# Shaping a minibinder against the Trp operon repressor

The target, the bacterial Trp operon repressor: MQTDYDDLIKIFTNITDEKSMKQLFEELFTAGEQKDFTLRWNLMKDLYRGIPQREIAANYKISLCKITRGSKILKQKGSYCRKILSDRYDDHLHI

The starting design, a 91-residue minibinder: SKELRKELVKIAKKNAPKIKKLVEKLKKKGVVKSFEVYVSRKKKPRVFFLFKSEAGSSVGEVNIYLDESMEVFVMPNYKEYLEFIEEVLKQ

Backbone model:
């Protein structure tokens, strides 16, 4: 189990171009799973920006359970998702 | 680096009038209320203008890179506005 999981992770880390990564992602995951991953990423962006959870739930028409799950990921120490979002959103330019 | 950020700020200020016009048109459609601007220096340095709905949720964004090329993204529930946004930006 762990060996099989590690093998899959190594396959992912060996891909260096977007075209190949997109093709593998779309072959391994169903359309529904792809939508769920995209939604989870997008709601975490809104959470990071401080939008209230109830407004996120209403805007995407999803349960608070899914939003709380995203919030938990962002609150974990060393969260890689938070690192990516910090790199993107922390330098706010007021013009 | 400070020099990189200064260049991205110049690009943002240069393009801000065009983006503000786009936002006004999207406001008239009831889609967007405001926008925010961010500088991202990692991997692909860019500025991006993030469009916000009345509720403050992301509607979409315009990314502008150092070579001033633009990339437009819209959230799935706003896909119908992608062509309009791209058309306005061509003007």
């Amino acid at each position: 189990m762990q060996t099989d999981y590690d093998d899959l992770i190594k396959i992912f880390t060996n891909i260096t171009d977007e075209k190949s990564m997109k093709q593998l992602f779309e072959e391994l995951f169903t359309a529904g799973e792809q939508k769920d991953f995209t939604l989870r990423w997008n709601l975490m962006k809104d959470l990071y920006r401080g939008i209230p959870q109830r407004e996120i739930a209403a805007n995407y028409k999803i349960s608070l359970c899914k939003i709380t799950r995203g919030s938990k990921i962002l609150k974990q120490k060393g969260s890689y998702c938070r690192k990516i979002l910090s790199d993107r959103y922390d330098d706010h330019l007021h013009i | 680096s400070k020099e990189l950020r200064k260049e991205l700020v110049k690009i943002a200020k240069k393009n801000a009038p065009k983006i503000k016009k786009l936002v006004e048109k999207l406001k008239k459609k009831g889609v967007v209320k405001s926008f925010e601007v961010y500088v991202s220096r990692k991997k692909k340095p860019r500025v991006f203008f993030l469009f916000k709905s009345e509720a403050g949720s992301s509607v979409g964004e315009v990314n502008i890179y150092l070579d001033e090329s633009m990339e437009v993204f819209v959230m799935p529930n706003y896909k119908e506005y992608l062509e309009f946004i791209e058309e306005v930006l061509k003007q």

The site combines a helical surface of the target with its C-terminal tail. The binder's first strand runs along that tail, where binder V37 and V39 form backbone hydrogen bonds with target L93 and D91. The second strand faces target R49, R88 and Y89, and binder loops reach toward N42, D46, N59 and Y60.

All structures and binding effects here are computed, not measured. Each mutant is compared with the parent, meaning the best design so far.

## Strand 3 and helix 1

Q: What does E61->D do on the binder's third strand?

A: Predicted affinity falls. E61 only grazes target R88 in the starting design, yet shortening it by one carbon leaves no reliable model of the complex. That faint contact does not explain the loss.

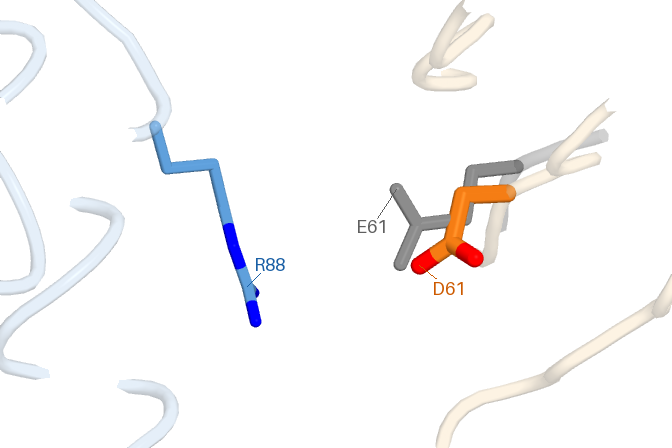
E61->D beside target R88, with the old side chain gray, the new one orange and target residues blue. The close-ups each come from a single predicted structure, whose polar contacts are dashed; some don't hold up in repeat predictions, and the text doesn't count them.

Q: How does A12->L fare in helix 1?

A: Predicted binding is reduced. The alanine lightly brushes target L93 and I95, while the leucine mutant has no convincing pose. There may be too little room for a larger side chain.

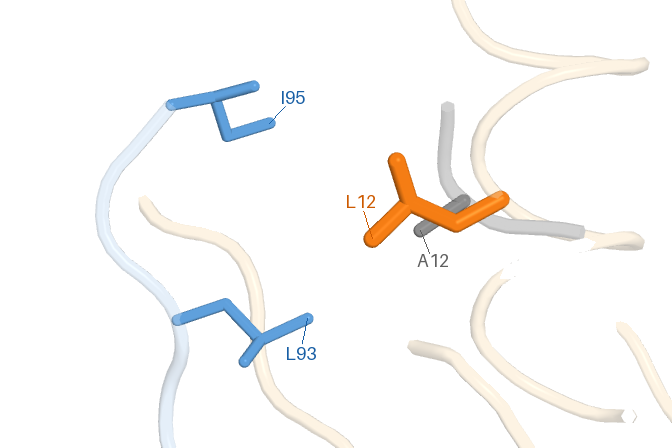
A12->L near target L93 and I95.

Q: What about R5->L, earlier in that helix?

A: Predicted affinity is lower, and the binder's placement becomes uncertain. R5 forms a salt bridge with target D91. Leucine cannot pair with a carboxylate, which probably accounts for the drop.

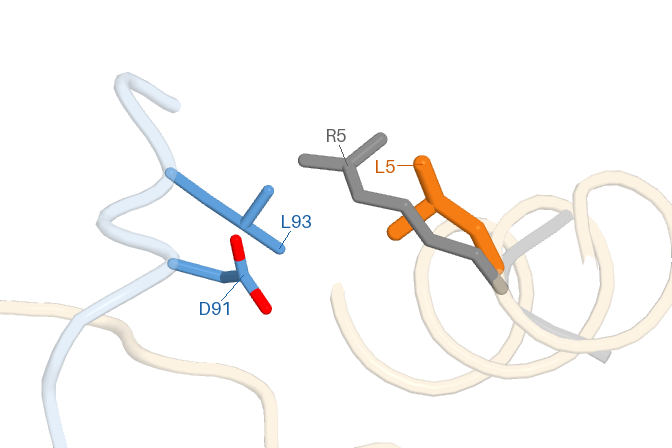
R5->L with target D91 and L93.

## The middle of the sheet

Q: What happens with F48->L on strand 2?

A: Predicted affinity rises, and this mutant becomes the parent. Leucine rests against target R88 and Y89, as phenylalanine did. Elsewhere, binder E61 gains a salt bridge with target K45, and binder N77 meets target Y60. The smaller side chain may let the sheet settle more closely.

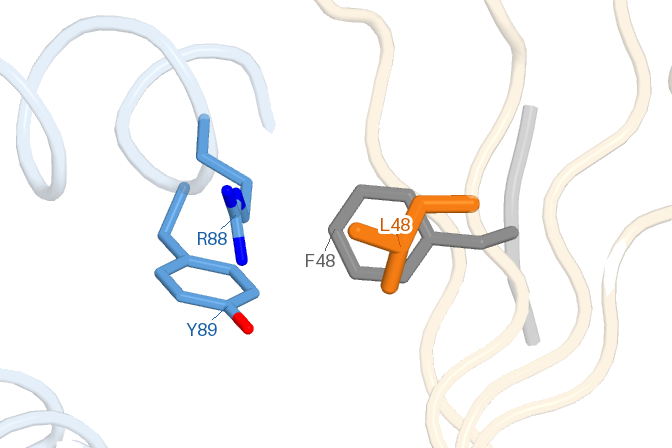
F48->L with target R88 and Y89.

Q: And L48->K at the same position?

A: Predicted affinity falls sharply, with no dependable pose. Lysine would put a positive charge where leucine touches target R88 and Y89, so repulsion from the arginine is a likely cause.

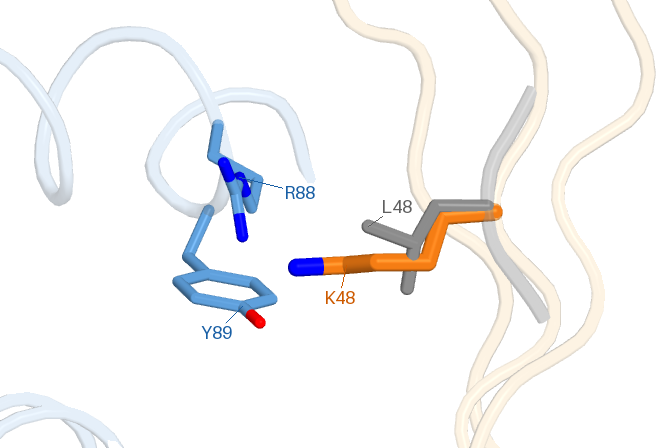
L48->K laid onto the parent's pose, with target R88 and Y89.

Q: How does E61->S turn out?

A: Predicted binding is greatly reduced. In this parent, E61 pairs with target K45 and hydrogen-bonds to target Y89. Serine is uncharged and probably too short to reach either, and the complex cannot be modelled with confidence.

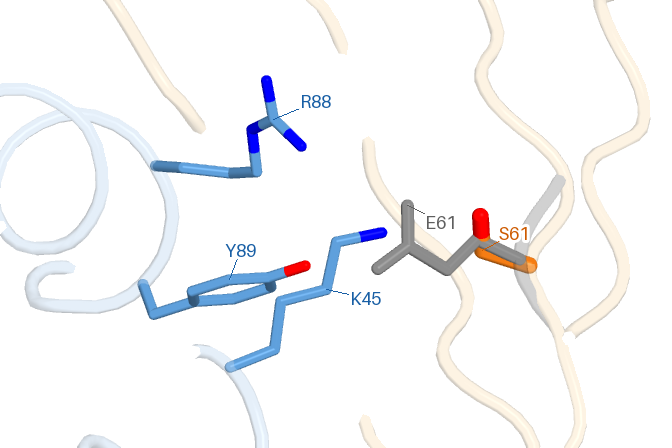
E61->S laid onto the parent's pose, with target K45, R88 and Y89.

## Helix 1 and the strands

Q: What does A16->R do in helix 1?

A: Predicted binding is unchanged, so the parent stays. Alanine hardly reaches target I95, whereas arginine lies against it and hydrogen-bonds to its backbone. Contacts with the very end of the chain may be worth little because termini tend to be mobile.

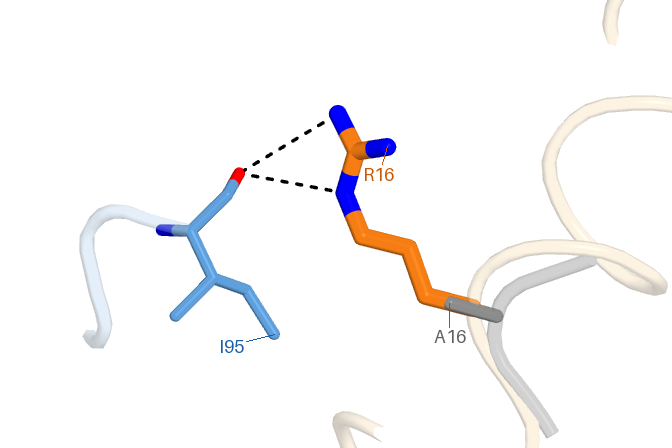
A16->R beside target I95.

Q: What follows from E36->K on strand 1?

A: Predicted affinity is lower. Lysine keeps the contact with target H92 but loses the salt bridge to target R49, where a positive charge is presumably unwelcome. The binder's E61 also lets go of target K45, and its N77 leaves target Y60.

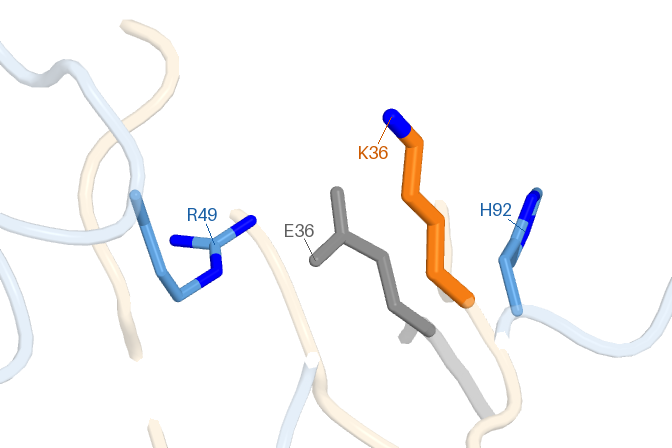
E36->K with target R49 and H92.

Q: What is the effect of E61->L?

A: Predicted affinity drops steeply, and no trustworthy pose emerges. Leucine offers bulk but can make neither the salt bridge to target K45 nor the hydrogen bond to target Y89. Filling the space appears insufficient.

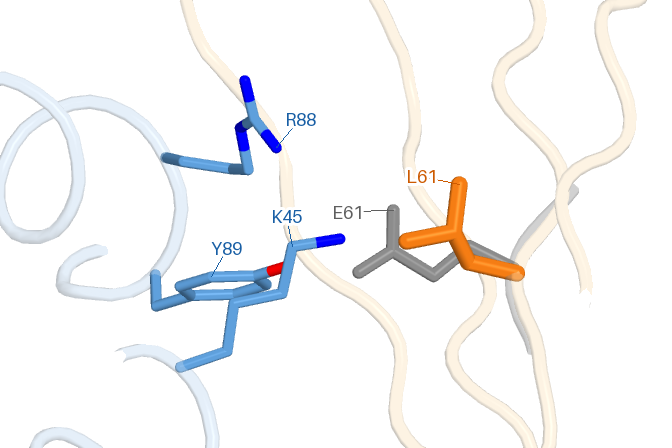
E61->L laid onto the parent's pose, with target K45, R88 and Y89.

## The loop at 76 and the sheet

Q: How does P76->L fare in a binder loop?

A: Predicted binding is improved, making this the new parent. Proline touches target N42, while leucine reaches target T38. Binder L50 gains target Y89, and binder S57 gains a hydrogen bond to target D46.

In exchange, binder L48 leaves Y89, E61 loses its bridge to target K45, and N77 loses a hydrogen bond to the backbone of target N59. The benefit could come from leucine's packing, a freer backbone or this wider rearrangement.

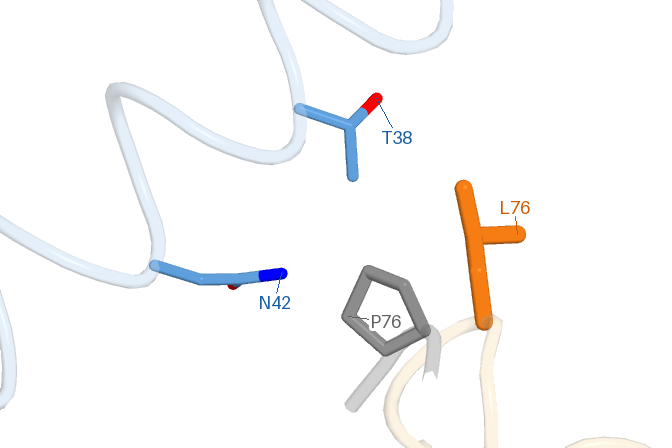
P76->L with target T38 and N42.

Q: What about Y38->F on strand 1?

A: Predicted affinity holds level, and tyrosine is kept. Either ring sits against target Y89 and H92, suggesting that the hydroxyl is dispensable. Binder F49 picks up target I95, while the new L50 and S57 contacts disappear.

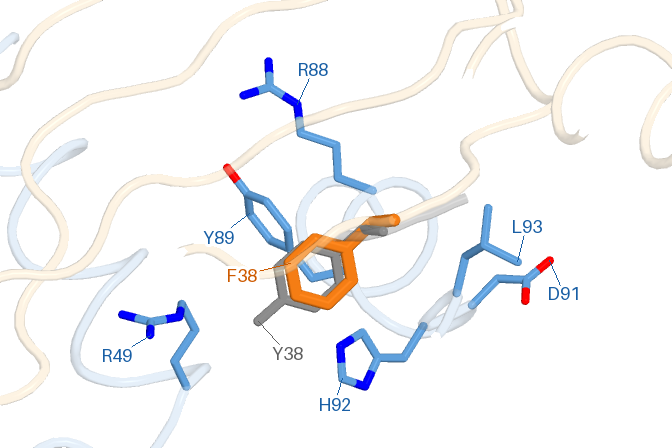
Y38->F among target R49, R88, Y89, D91, H92 and L93.

Q: What happens with E61->G?

A: Predicted affinity is much lower, with no credible pose. In this parent, E61 leans on target Y89 and hydrogen-bonds to it, without the K45 bridge. Glycine removes that interaction and may also loosen the strand. Since even aspartate lowers predicted affinity, the position seems to need glutamate's reach along with its carboxylate.

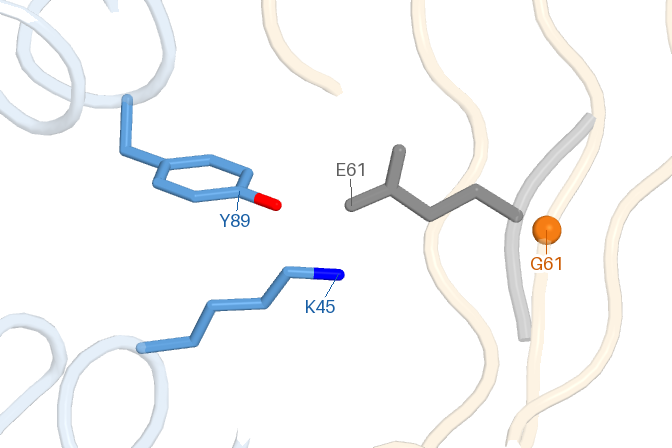
E61->G laid onto the parent's pose, with target K45 and Y89.

Q: How does L76->S turn out?

A: Predicted binding is reduced. Leucine's contact with target T38 goes, serine finds no lasting partner, and binder L50 slips off target Y89. Serine also frees the backbone relative to proline, so leucine's advantage probably involves its nonpolar bulk.

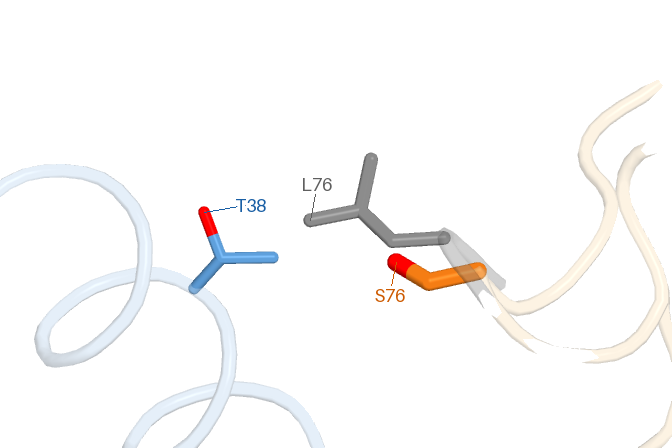
L76->S beside target T38.

## Around the tail and the loop at 57

Q: What does S40->K do on strand 1?

A: Predicted affinity falls. Serine hydrogen-bonds to the backbone of target D87. Lysine instead forms a salt bridge with D87 and presses against it and target R88, while binder E61 loses its packing on target Y89. The new charge pair apparently cannot make up for disturbing this close fit.

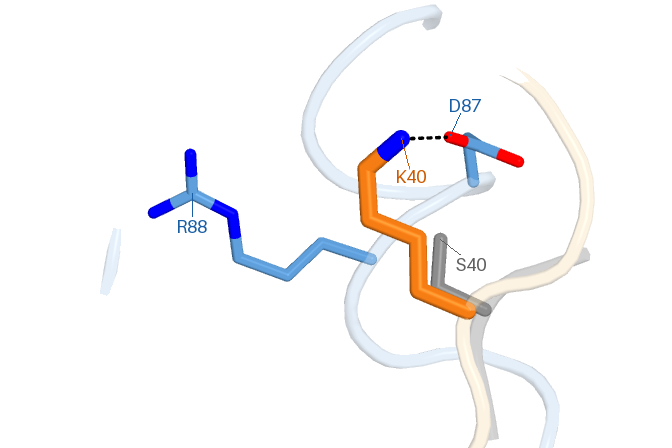
S40->K with target D87 and R88.

Q: What comes of L48->N on strand 2?

A: Predicted binding is essentially unchanged, and leucine stays. Asparagine gives up the contact with target R88 and only skims Y89. Binder E61 regains its bridge to target K45, binder M75 moves from target Y60 to K45, and binder L76 makes a backbone hydrogen bond to target N42. These shifts may compensate, so position 48 need not be strictly hydrophobic.

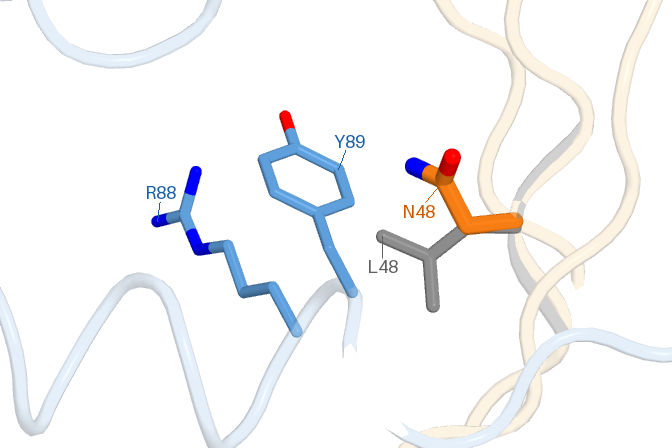
L48->N with target R88 and Y89.

Q: How about V9->T in helix 1?

A: Predicted affinity stays about the same, and valine is retained. The similarly shaped threonine still touches target L93, so shape may be enough here. Binder M75 again trades target Y60 for K45.

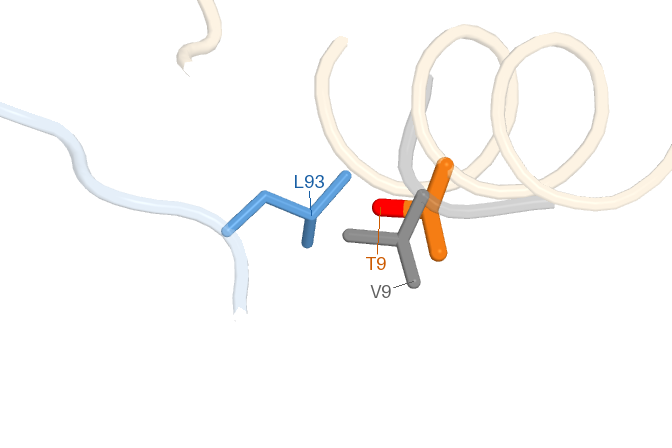
V9->T beside target L93.

Q: What is the effect of S57->M in a binder loop?

A: Predicted affinity is higher, and the mutation is kept. Serine hydrogen-bonds to target D46 and N59. Methionine instead nestles among target I51, E55, I56, N59 and Y60. Covering the isoleucines and tyrosine with a flexible, nonpolar side chain likely outweighs the lost hydrogen bonds.

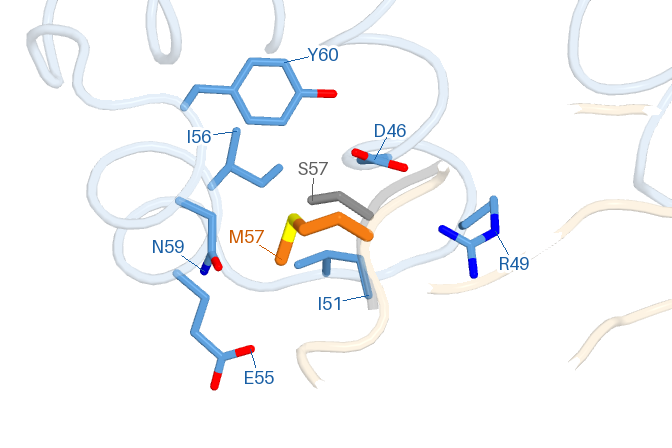
S57->M among target D46, R49, I51, E55, I56, N59 and Y60.

## What this target wants

The best design carries F48->L/S57->M/P76->L: SKELRKELVKIAKKNAPKIKKLVEKLKKKGVVKSFEVYVSRKKKPRVLFLFKSEAGMSVGEVNIYLDESMEVFVMLNYKEYLEFIEEVLKQ

Its predicted affinity is far higher than that of the starting design, and its interface is modelled with confidence.

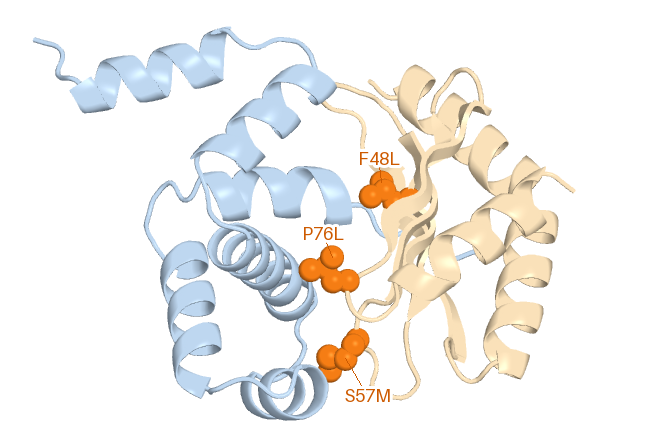
The final complex, with the target pale blue, the binder pale orange and side chains that differ from the start as orange spheres.

The predictions favor a binder strand paired with the target's tail through V37 and V39, with an aromatic ring at binder position 38 against target Y89 and H92. Around it, they favor complementary polar groups: binder R5 for target D91, E36 for target R49, a small S40 for target D87 and, above all, E61 for target Y89.

On the helical surface, the models prefer nonpolar side chains in the binder's loops, with methionine at 57 against target I51, I56 and Y60, and leucine at 76. At binder position 48 they prefer a medium-sized, uncharged residue, with leucine ahead of phenylalanine and asparagine about equal to leucine.

The changes to avoid, by these predictions, are lysine at binder positions 36, 40 or 48, leucine at 5 or 12, serine at 76, and any of the tested replacements for E61.